# A minibinder against a Pseudomonas cold shock domain protein

The starting design, a 65-residue minibinder, lays its first and third helices across the strands of a cold shock domain-containing protein from Pseudomonas.

Target sequence: MNDLLQGRVAWFDTDQAFGCILGANGVSFLLQGRHLLDPGTPPCRGQVYQFKPVYRKNAWWALQASPLLPLPDELTVGVPDDHPN

Starting binder: SEIERKPKILLRAMRAGKSEKELRRLADRLIAETSSPLTKSVLRQTFNGLVAIMEGEAESEEENN

Predicted starting complex, target first:
């Protein structure tokens, strides 16, 4: 927990099991399917994930990635990017 | 979305057998066409990660020899 970061999924290609998480300050972290704690639940764009950041082979990777807060399936908890609707 | 579509173009090119040099040229073109610093950052990271995957696969084959 102490060395974990949070970020939002920018994209994930389920067929190729490869994607990207956006962290703070524009830093992005690459995500492979085998590094998901629950590979049966593919990440969706916009979900908040917790992960262990690892720098290897000239890139940042997101290991042991899991949803930080489960988004309600019945409610699309939209990030209010703008003011009240 | 551009932040999703462009990195997937790189991914599919790598899986279609493009060389690292071809991927580099494609990544540079996609980055140059992009005005968003966030999308540029994602593209650079994606390229670096794809190269790492290609190198890891090549290293595995070499170890058997």
């Amino acid at each position: 927990m102490n060395d974990l970061l949070q970020g939002r999924v920018a994209w994930f290609d389920t067929d190729q099991a490869f994607g990207c998480i956006l962290g703070a300050n524009g830093v992005s972290f690459l995500l492979q399917g085998r590094h998901l704690l629950d590979p049966g639940t593919p990440p969706c764009r916009g979900q908040v994930y917790q992960f262990k950041p690892v720098y290897r082979k000239n890139a940042w990777w997101a290991l042991q990635a899991s949803p930080l807060l489960p988004l309600p399936d019945e409610l699309t908890v939209g990030v209010p990017d703008d003011h009240p609707n | 979305s551009e932040i999703e579509r462009k990195p997937k173009i790189l991914l599919r090119a790598m899986r279609a057998g493009k060389s690292e040099k071809e991927l580099r040229r494609l990544a540079d073109r996609l980055i140059a066409e992009t005005s968003s610093p966030l999308t540029k950052s994602v593209l650079r990271q994606t390229f670096n990660g794809l190269v790492a995957i290609m190198e890891g696969e090549a290293e595995s084959e070499e170890e058997n020899n």

Helix 1 covers the target's Trp11, Asp13, Gln16 and Phe18, while helix 3 runs from target Leu22 past Ser28 toward Lys57 and Trp61. All structures and binding outcomes here come from prediction, not measurement. Each variant is made from the current lead, the best design so far, and compared with it.

## Helix 1 at target Trp11

Binder Pro7 rests against target Trp11. Is the P7I variant predicted to bind worse than the starting design?

Yes, it is predicted to be far worse. Isoleucine still meets Trp11, but binder Lys8 loses that ring and binder Arg12 loses its salt bridge to target Asp13. The branched side chain may crowd this spot.

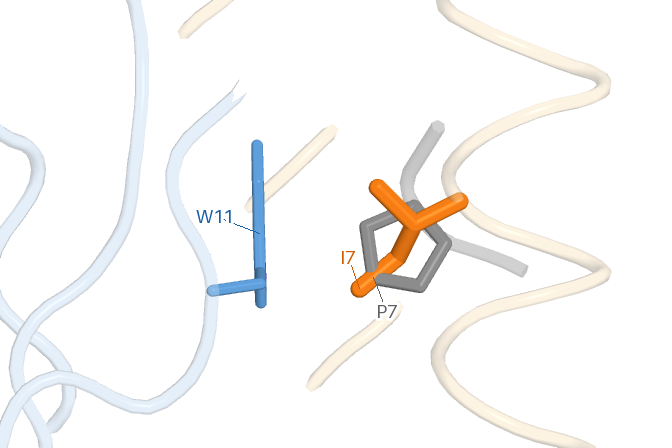
P7I beside target Trp11, with the old side chain gray, the new one orange and the target blue. Each close-up shows one of several predicted models, with close polar atoms joined by dashes; the text follows the consensus of the predictions, so the two can differ.

Is P7S, at the same Trp11 contact, worth synthesizing, judging by its predicted binding?

Yes, predicted binding improves, and this becomes the current lead. Serine keeps the contact, although binder Glu59 loses its salt bridge to target Lys57. A small residue without proline's backbone constraint may let the helix settle better.

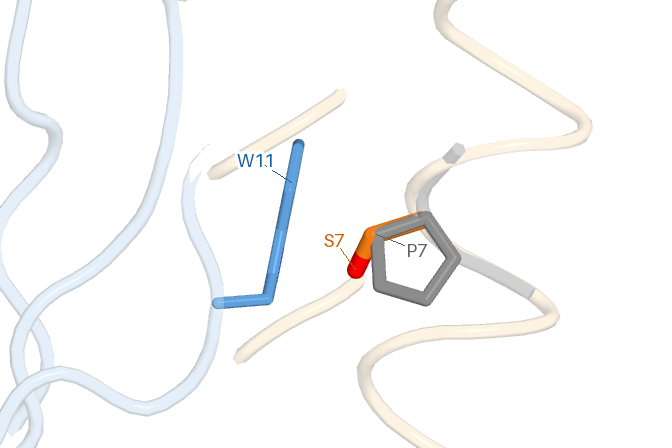
P7S beside target Trp11.

## Across both helices and the N-terminus

Binder Ser1 grazes target Arg45, while binder Gln45 hydrogen-bonds to the backbone of target Ser28 and Trp60. What happens to modelled affinity when S1A and Q45M are introduced?

Predicted affinity falls sharply. Methionine retains the packing against target Leu30, Ala59 and Trp60 but cannot make those bonds. That is the likelier cause, though neither replacement is tested alone.

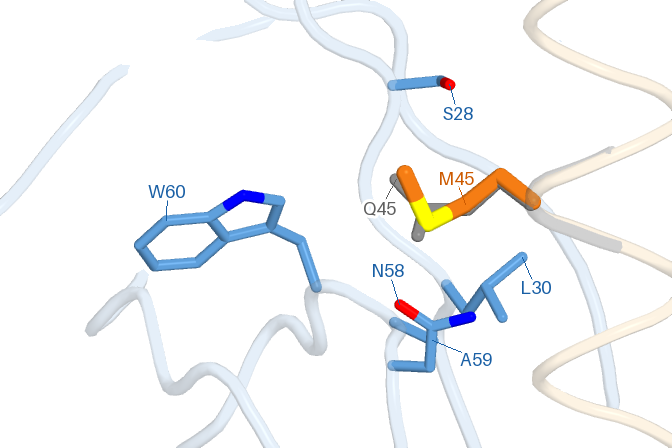
Q45M among target Ser28, Leu30, Ala59 and Trp60.

Binder Arg15 hydrogen-bonds to target Gln16, and binder Ser41 just reaches target Ser28. What happens to predicted binding in the variant with R15L and S41D?

It likely goes down. Asp41 gains a hydrogen bond to Ser28, but Leu15 only leans on Gln16, and helix 3 loses packing elsewhere. Either replacement could be responsible.

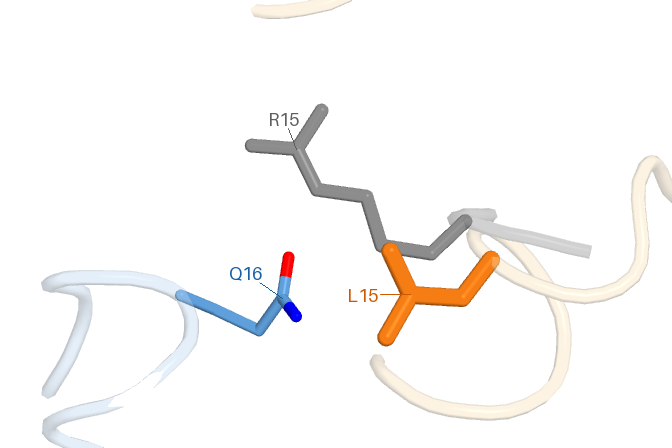
R15L beside target Gln16.

Binder Leu11 nestles among target Trp11, Asp13, Gln16 and Phe18. Would you expect L11V to destabilise the complex?

Yes, the modelled complex is likely destabilised. Valine keeps all those neighbours except Asp13, but it probably fills the space less well, and its branching is less suited to a helix.

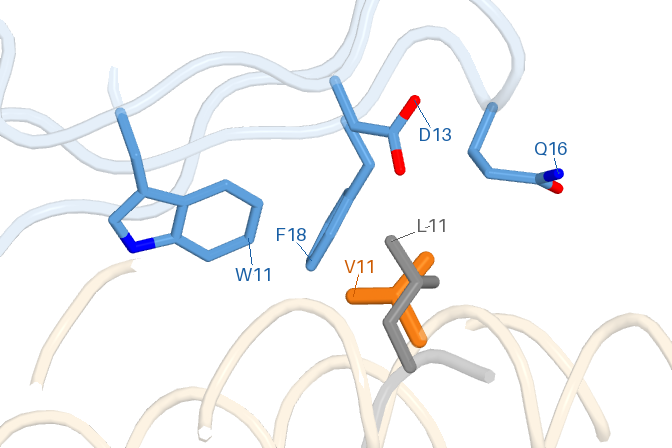
L11V among target Trp11, Asp13, Gln16 and Phe18.

Assume L38K is introduced where the binder's leucine covers target Leu22 and Gly26. Is binding predicted to drop?

Yes, it is predicted to drop. Lysine only brushes Leu22, suggesting that this patch prefers a nonpolar partner to a flexible, charged one.

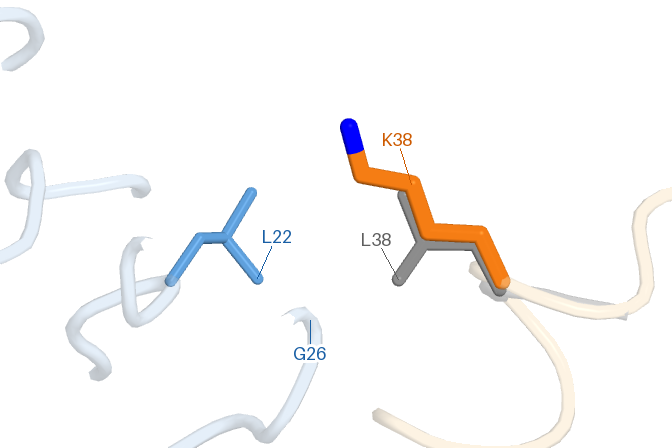
L38K near target Leu22 and Gly26.

Binder Ser1 makes only glancing contact with target Arg45. Is the S1E variant expected to bind worse than the current lead?

Yes, it is modelled as worse. Despite its complementary charge, glutamate forms no salt bridge with Arg45. The contacts do not explain the decline.

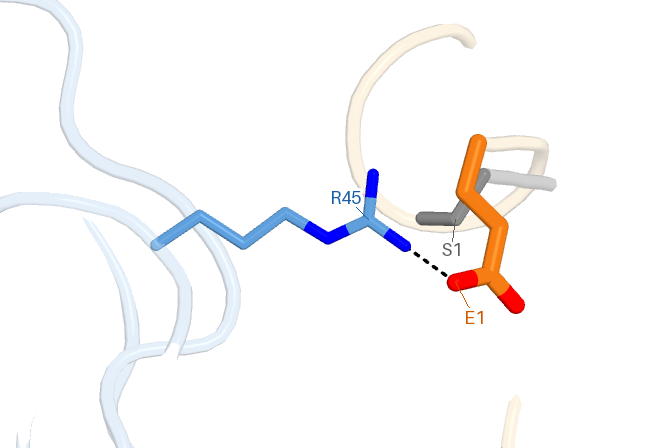
S1E near target Arg45.

Is L11K, replacing the binder leucine that lies against target Trp11 and Phe18, worth making on the basis of its computed affinity?

No, it is predicted to bind far worse. Lysine hydrogen-bonds to the backbone of target Gln16 but leaves Trp11, as does binder Lys8, and binder Arg15 lets go of Gln16. New polar contacts apparently cannot repay the lost hydrophobic packing.

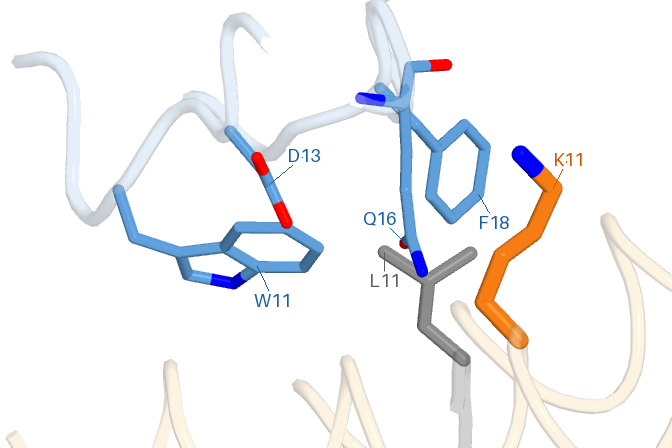
L11K among target Trp11, Asp13, Gln16 and Phe18.

Binder Thr46 skims target Phe18 and Leu30. What happens to computed affinity with T46V?

Predicted affinity holds steady, and the current lead keeps threonine. The similarly sized valine also grazes target Trp11, but its contacts all remain light, which may be why little changes.

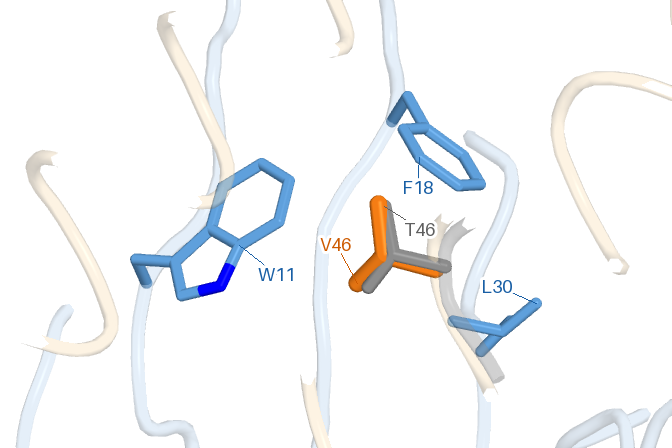
T46V near target Trp11, Phe18 and Leu30.

Binder Lys8 lies along target Trp11. What happens to predicted binding in the K8F variant?

It likely goes down a long way. Phenylalanine touches target Trp11 and Asp13, while binder Arg15 loses its hydrogen bond to target Gln16. A rigid ring may suit the acidic Asp13 less well than lysine does.

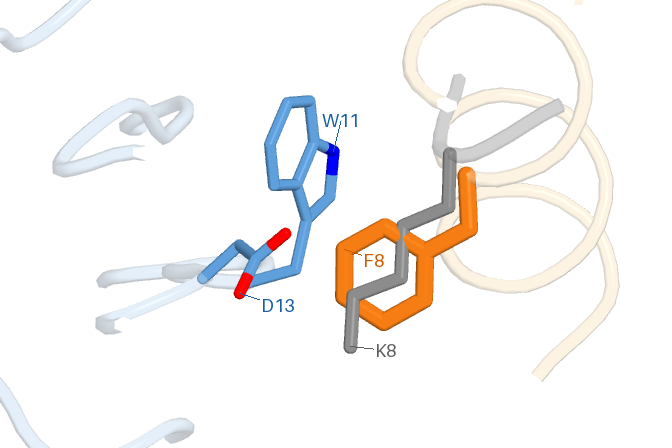
K8F beside target Trp11 and Asp13.

## Helix 3 and the tail around target Asn58

Binder Gln45 bonds to the backbone of target Ser28 and Trp60, whereas binder Asn64 has no steady partner. Would you expect Q45N with N64S to destabilise the complex?

No, the complex is predicted to be stabilised, and both replacements join P7S in the current lead. Asn45 keeps the backbone bonds and adds a hydrogen bond to the Ser28 side chain, while Ser64 stays free. The salt bridge from binder Glu59 to target Lys57 also returns. The shorter amide plausibly fits better, though its effect is not isolated.

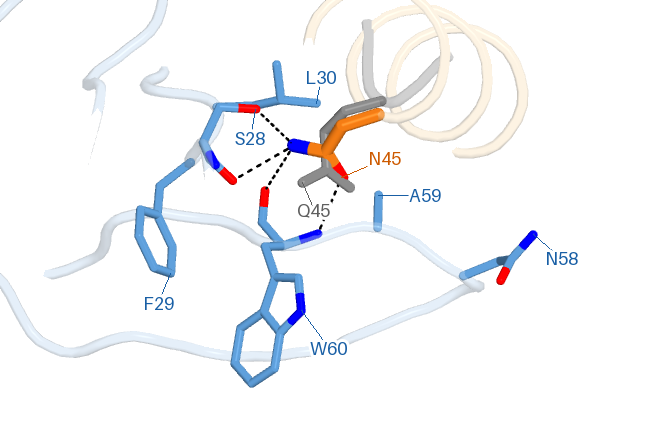
Q45N among target Ser28, Leu30, Ala59 and Trp60.

Assume N48V replaces the binder asparagine that hydrogen-bonds to the backbone of target Asn58. Is binding predicted to drop?

Yes, a steep drop is predicted. Valine sits against target Asn58 and Ala59, but its side chain cannot hydrogen-bond. Packing seems a poor substitute for that polar link.

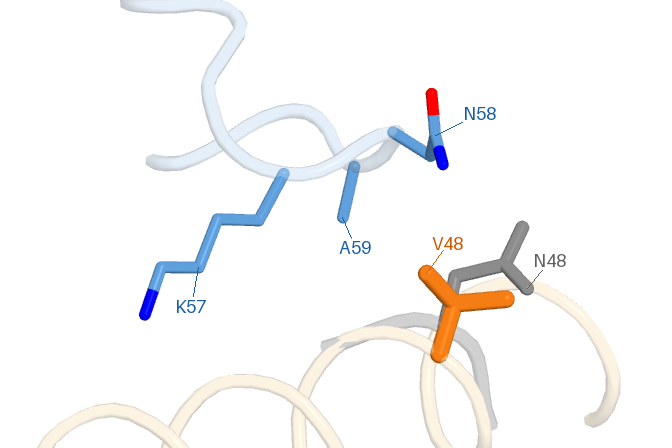
N48V beside target Lys57, Asn58 and Ala59.

Glu59, in the binder's tail, pairs with target Lys57. Is the E59P variant expected to bind worse than the current lead?

No, it is predicted to be better, and E59P is carried forward. Proline trades the salt bridge for packing against target Arg56, Trp61 and Leu63, while binder Glu57 and Ala58 settle onto target Lys57 and Trp61, respectively. Its rigid ring probably helps hold the tail on this surface.

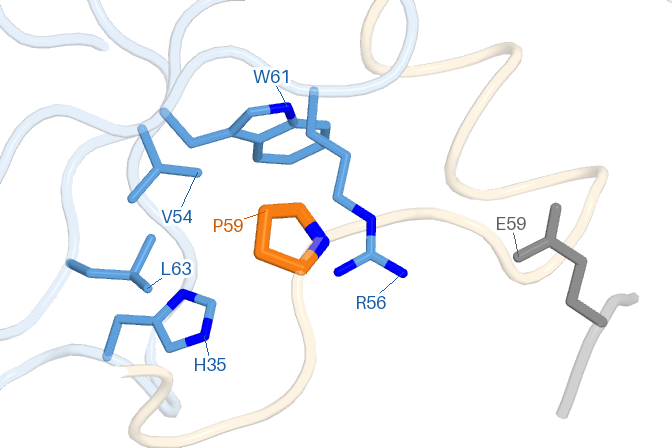
E59P near target Arg56, Trp61 and Leu63, with the old binder laid onto the new pose.

## Around target Phe18

Binder Leu11 now contacts target Trp11, Gln16 and Phe18. Is L11G worth synthesizing, judging by its predicted binding?

No, it is expected to bind much worse. Glycine scarcely reaches Gln16 and loses both aromatic rings. It likely leaves a gap and may also loosen the helix.

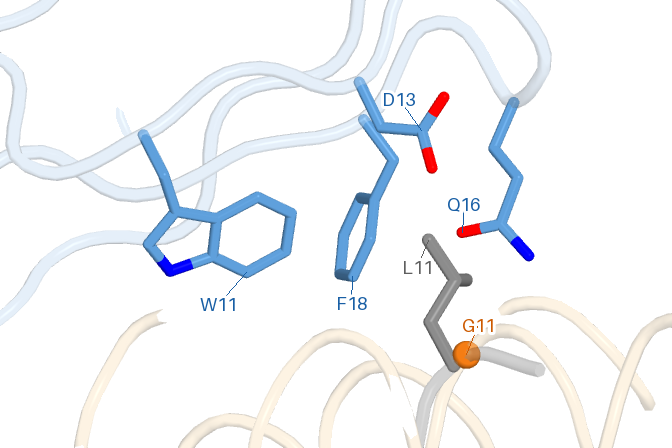
L11G among target Trp11, Asp13, Gln16 and Phe18.

Binder Leu11 and Leu50 both press on target Phe18. What happens to predicted affinity when L11Y and L50M are introduced together?

Computed affinity falls. Tyr11 keeps target Gln16 and Phe18 but loses Trp11, and Met50 has no lasting contact. Both losses could contribute.

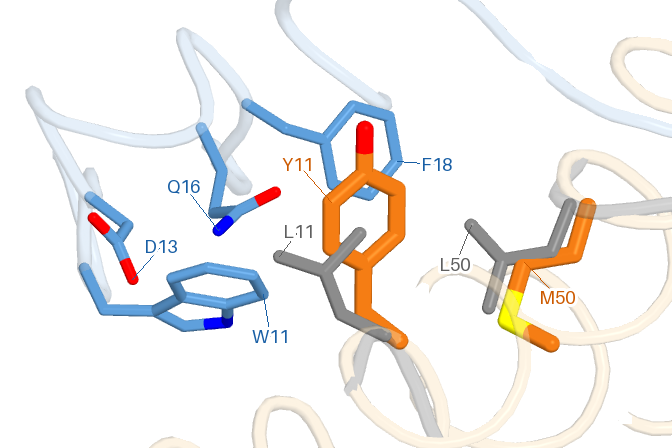
L11Y and L50M with target Trp11, Asp13, Gln16 and Phe18.

Binder Ile53 spans target Phe18 and Trp61. What happens to modelled binding in the I53H variant?

It likely goes down. Histidine keeps Phe18 and hydrogen-bonds to target Gln32, but gives up Trp61, and binder Asn45 loses its bond to the target's Ser28 side chain. A nonpolar residue seems better suited to the two rings.

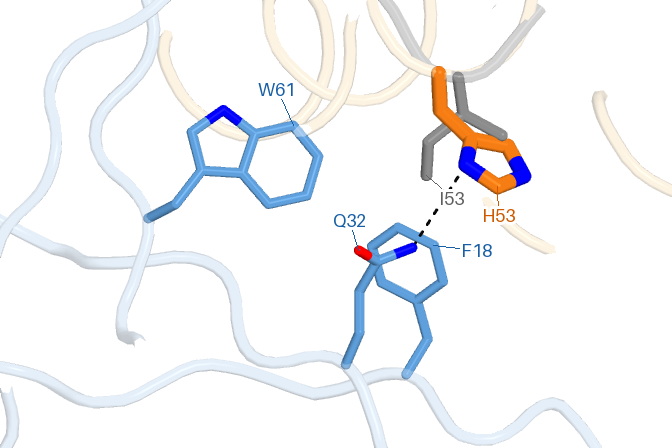
I53H among target Phe18, Gln32 and Trp61.

## The two ends of the interface

Binder Glu4 rests on target Trp11, and binder Glu62 brushes target Gln64. Would you expect E4W with E62N to destabilise the complex?

Yes, it is predicted to be destabilised. Both new residues keep their predecessors' contacts. Binder Thr46 loses target Leu30 while helix 1 gains contacts with target Asp13, leaving no clear explanation.

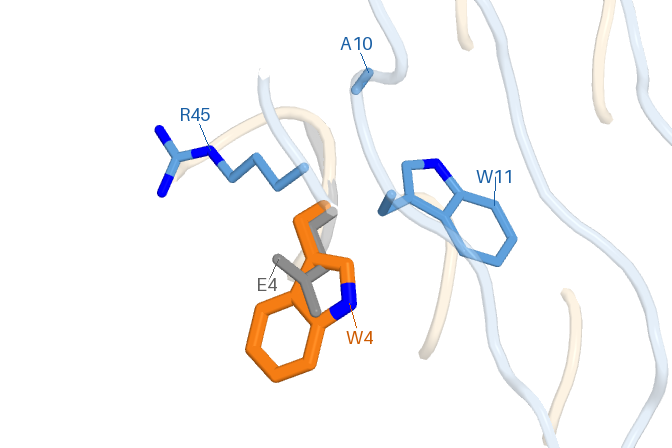
E4W near target Ala10, Trp11 and Arg45.

Binder Glu55 forms a salt bridge with target Lys57, and binder Pro59 sits on target Arg56, Trp61 and Leu63. If E55W and P59T are introduced, is binding predicted to drop?

Yes, a drop is predicted. Neither new residue holds on to the target, and binder Glu57 slips off Lys57. The tail probably loosens, though the two effects cannot be separated.

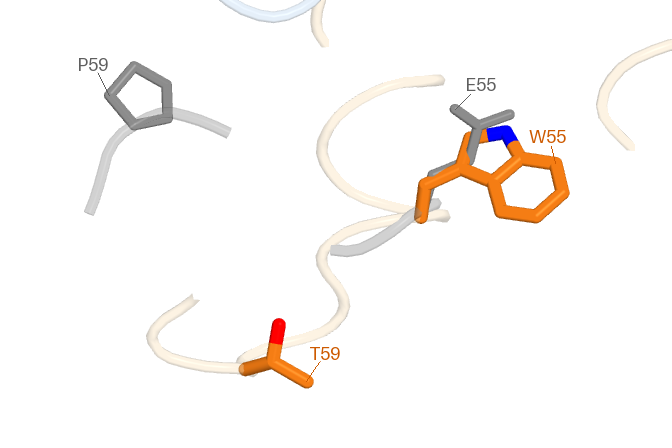
E55W and P59T, with the old binder laid onto the new pose and no target residue close enough to draw.

## The whole interface

The best design carries P7S, Q45N, E59P and N64S. It is predicted to bind far better than the starting design, with a confidently modelled interface.

Final binder: SEIERKSKILLRAMRAGKSEKELRRLADRLIAETSSPLTKSVLRNTFNGLVAIMEGEAPSEEESN

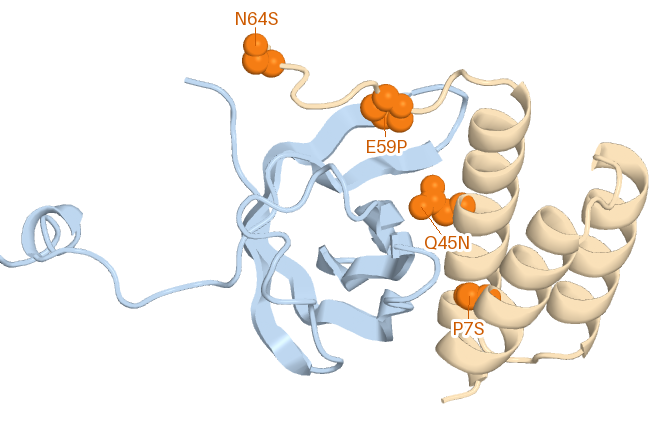
The final complex, with the target pale blue, the binder pale orange and the side chains changed from the start as orange spheres.

On binder helix 1, the predictions favor a small serine at position 7 and leucine at 11, where it reaches both target Trp11 and Phe18. Smaller, charged and aromatic replacements for that leucine all fare worse, the aromatic one in a paired variant. Lysine is preferred to phenylalanine at position 8.

On binder helix 3, they favor nonpolar side chains at 38 and 53, against target Leu22 and the Phe18 and Trp61 rings, and short amides at 45 and 48 that hydrogen-bond to the target's backbone. In the tail, they favor proline at 59 against target Arg56, Trp61 and Leu63. They argue against bulky hydrophobic residues at binder positions 7 and 8, against losing the backbone-binding amides, and against trading packing on the target's tryptophans for a new hydrogen bond.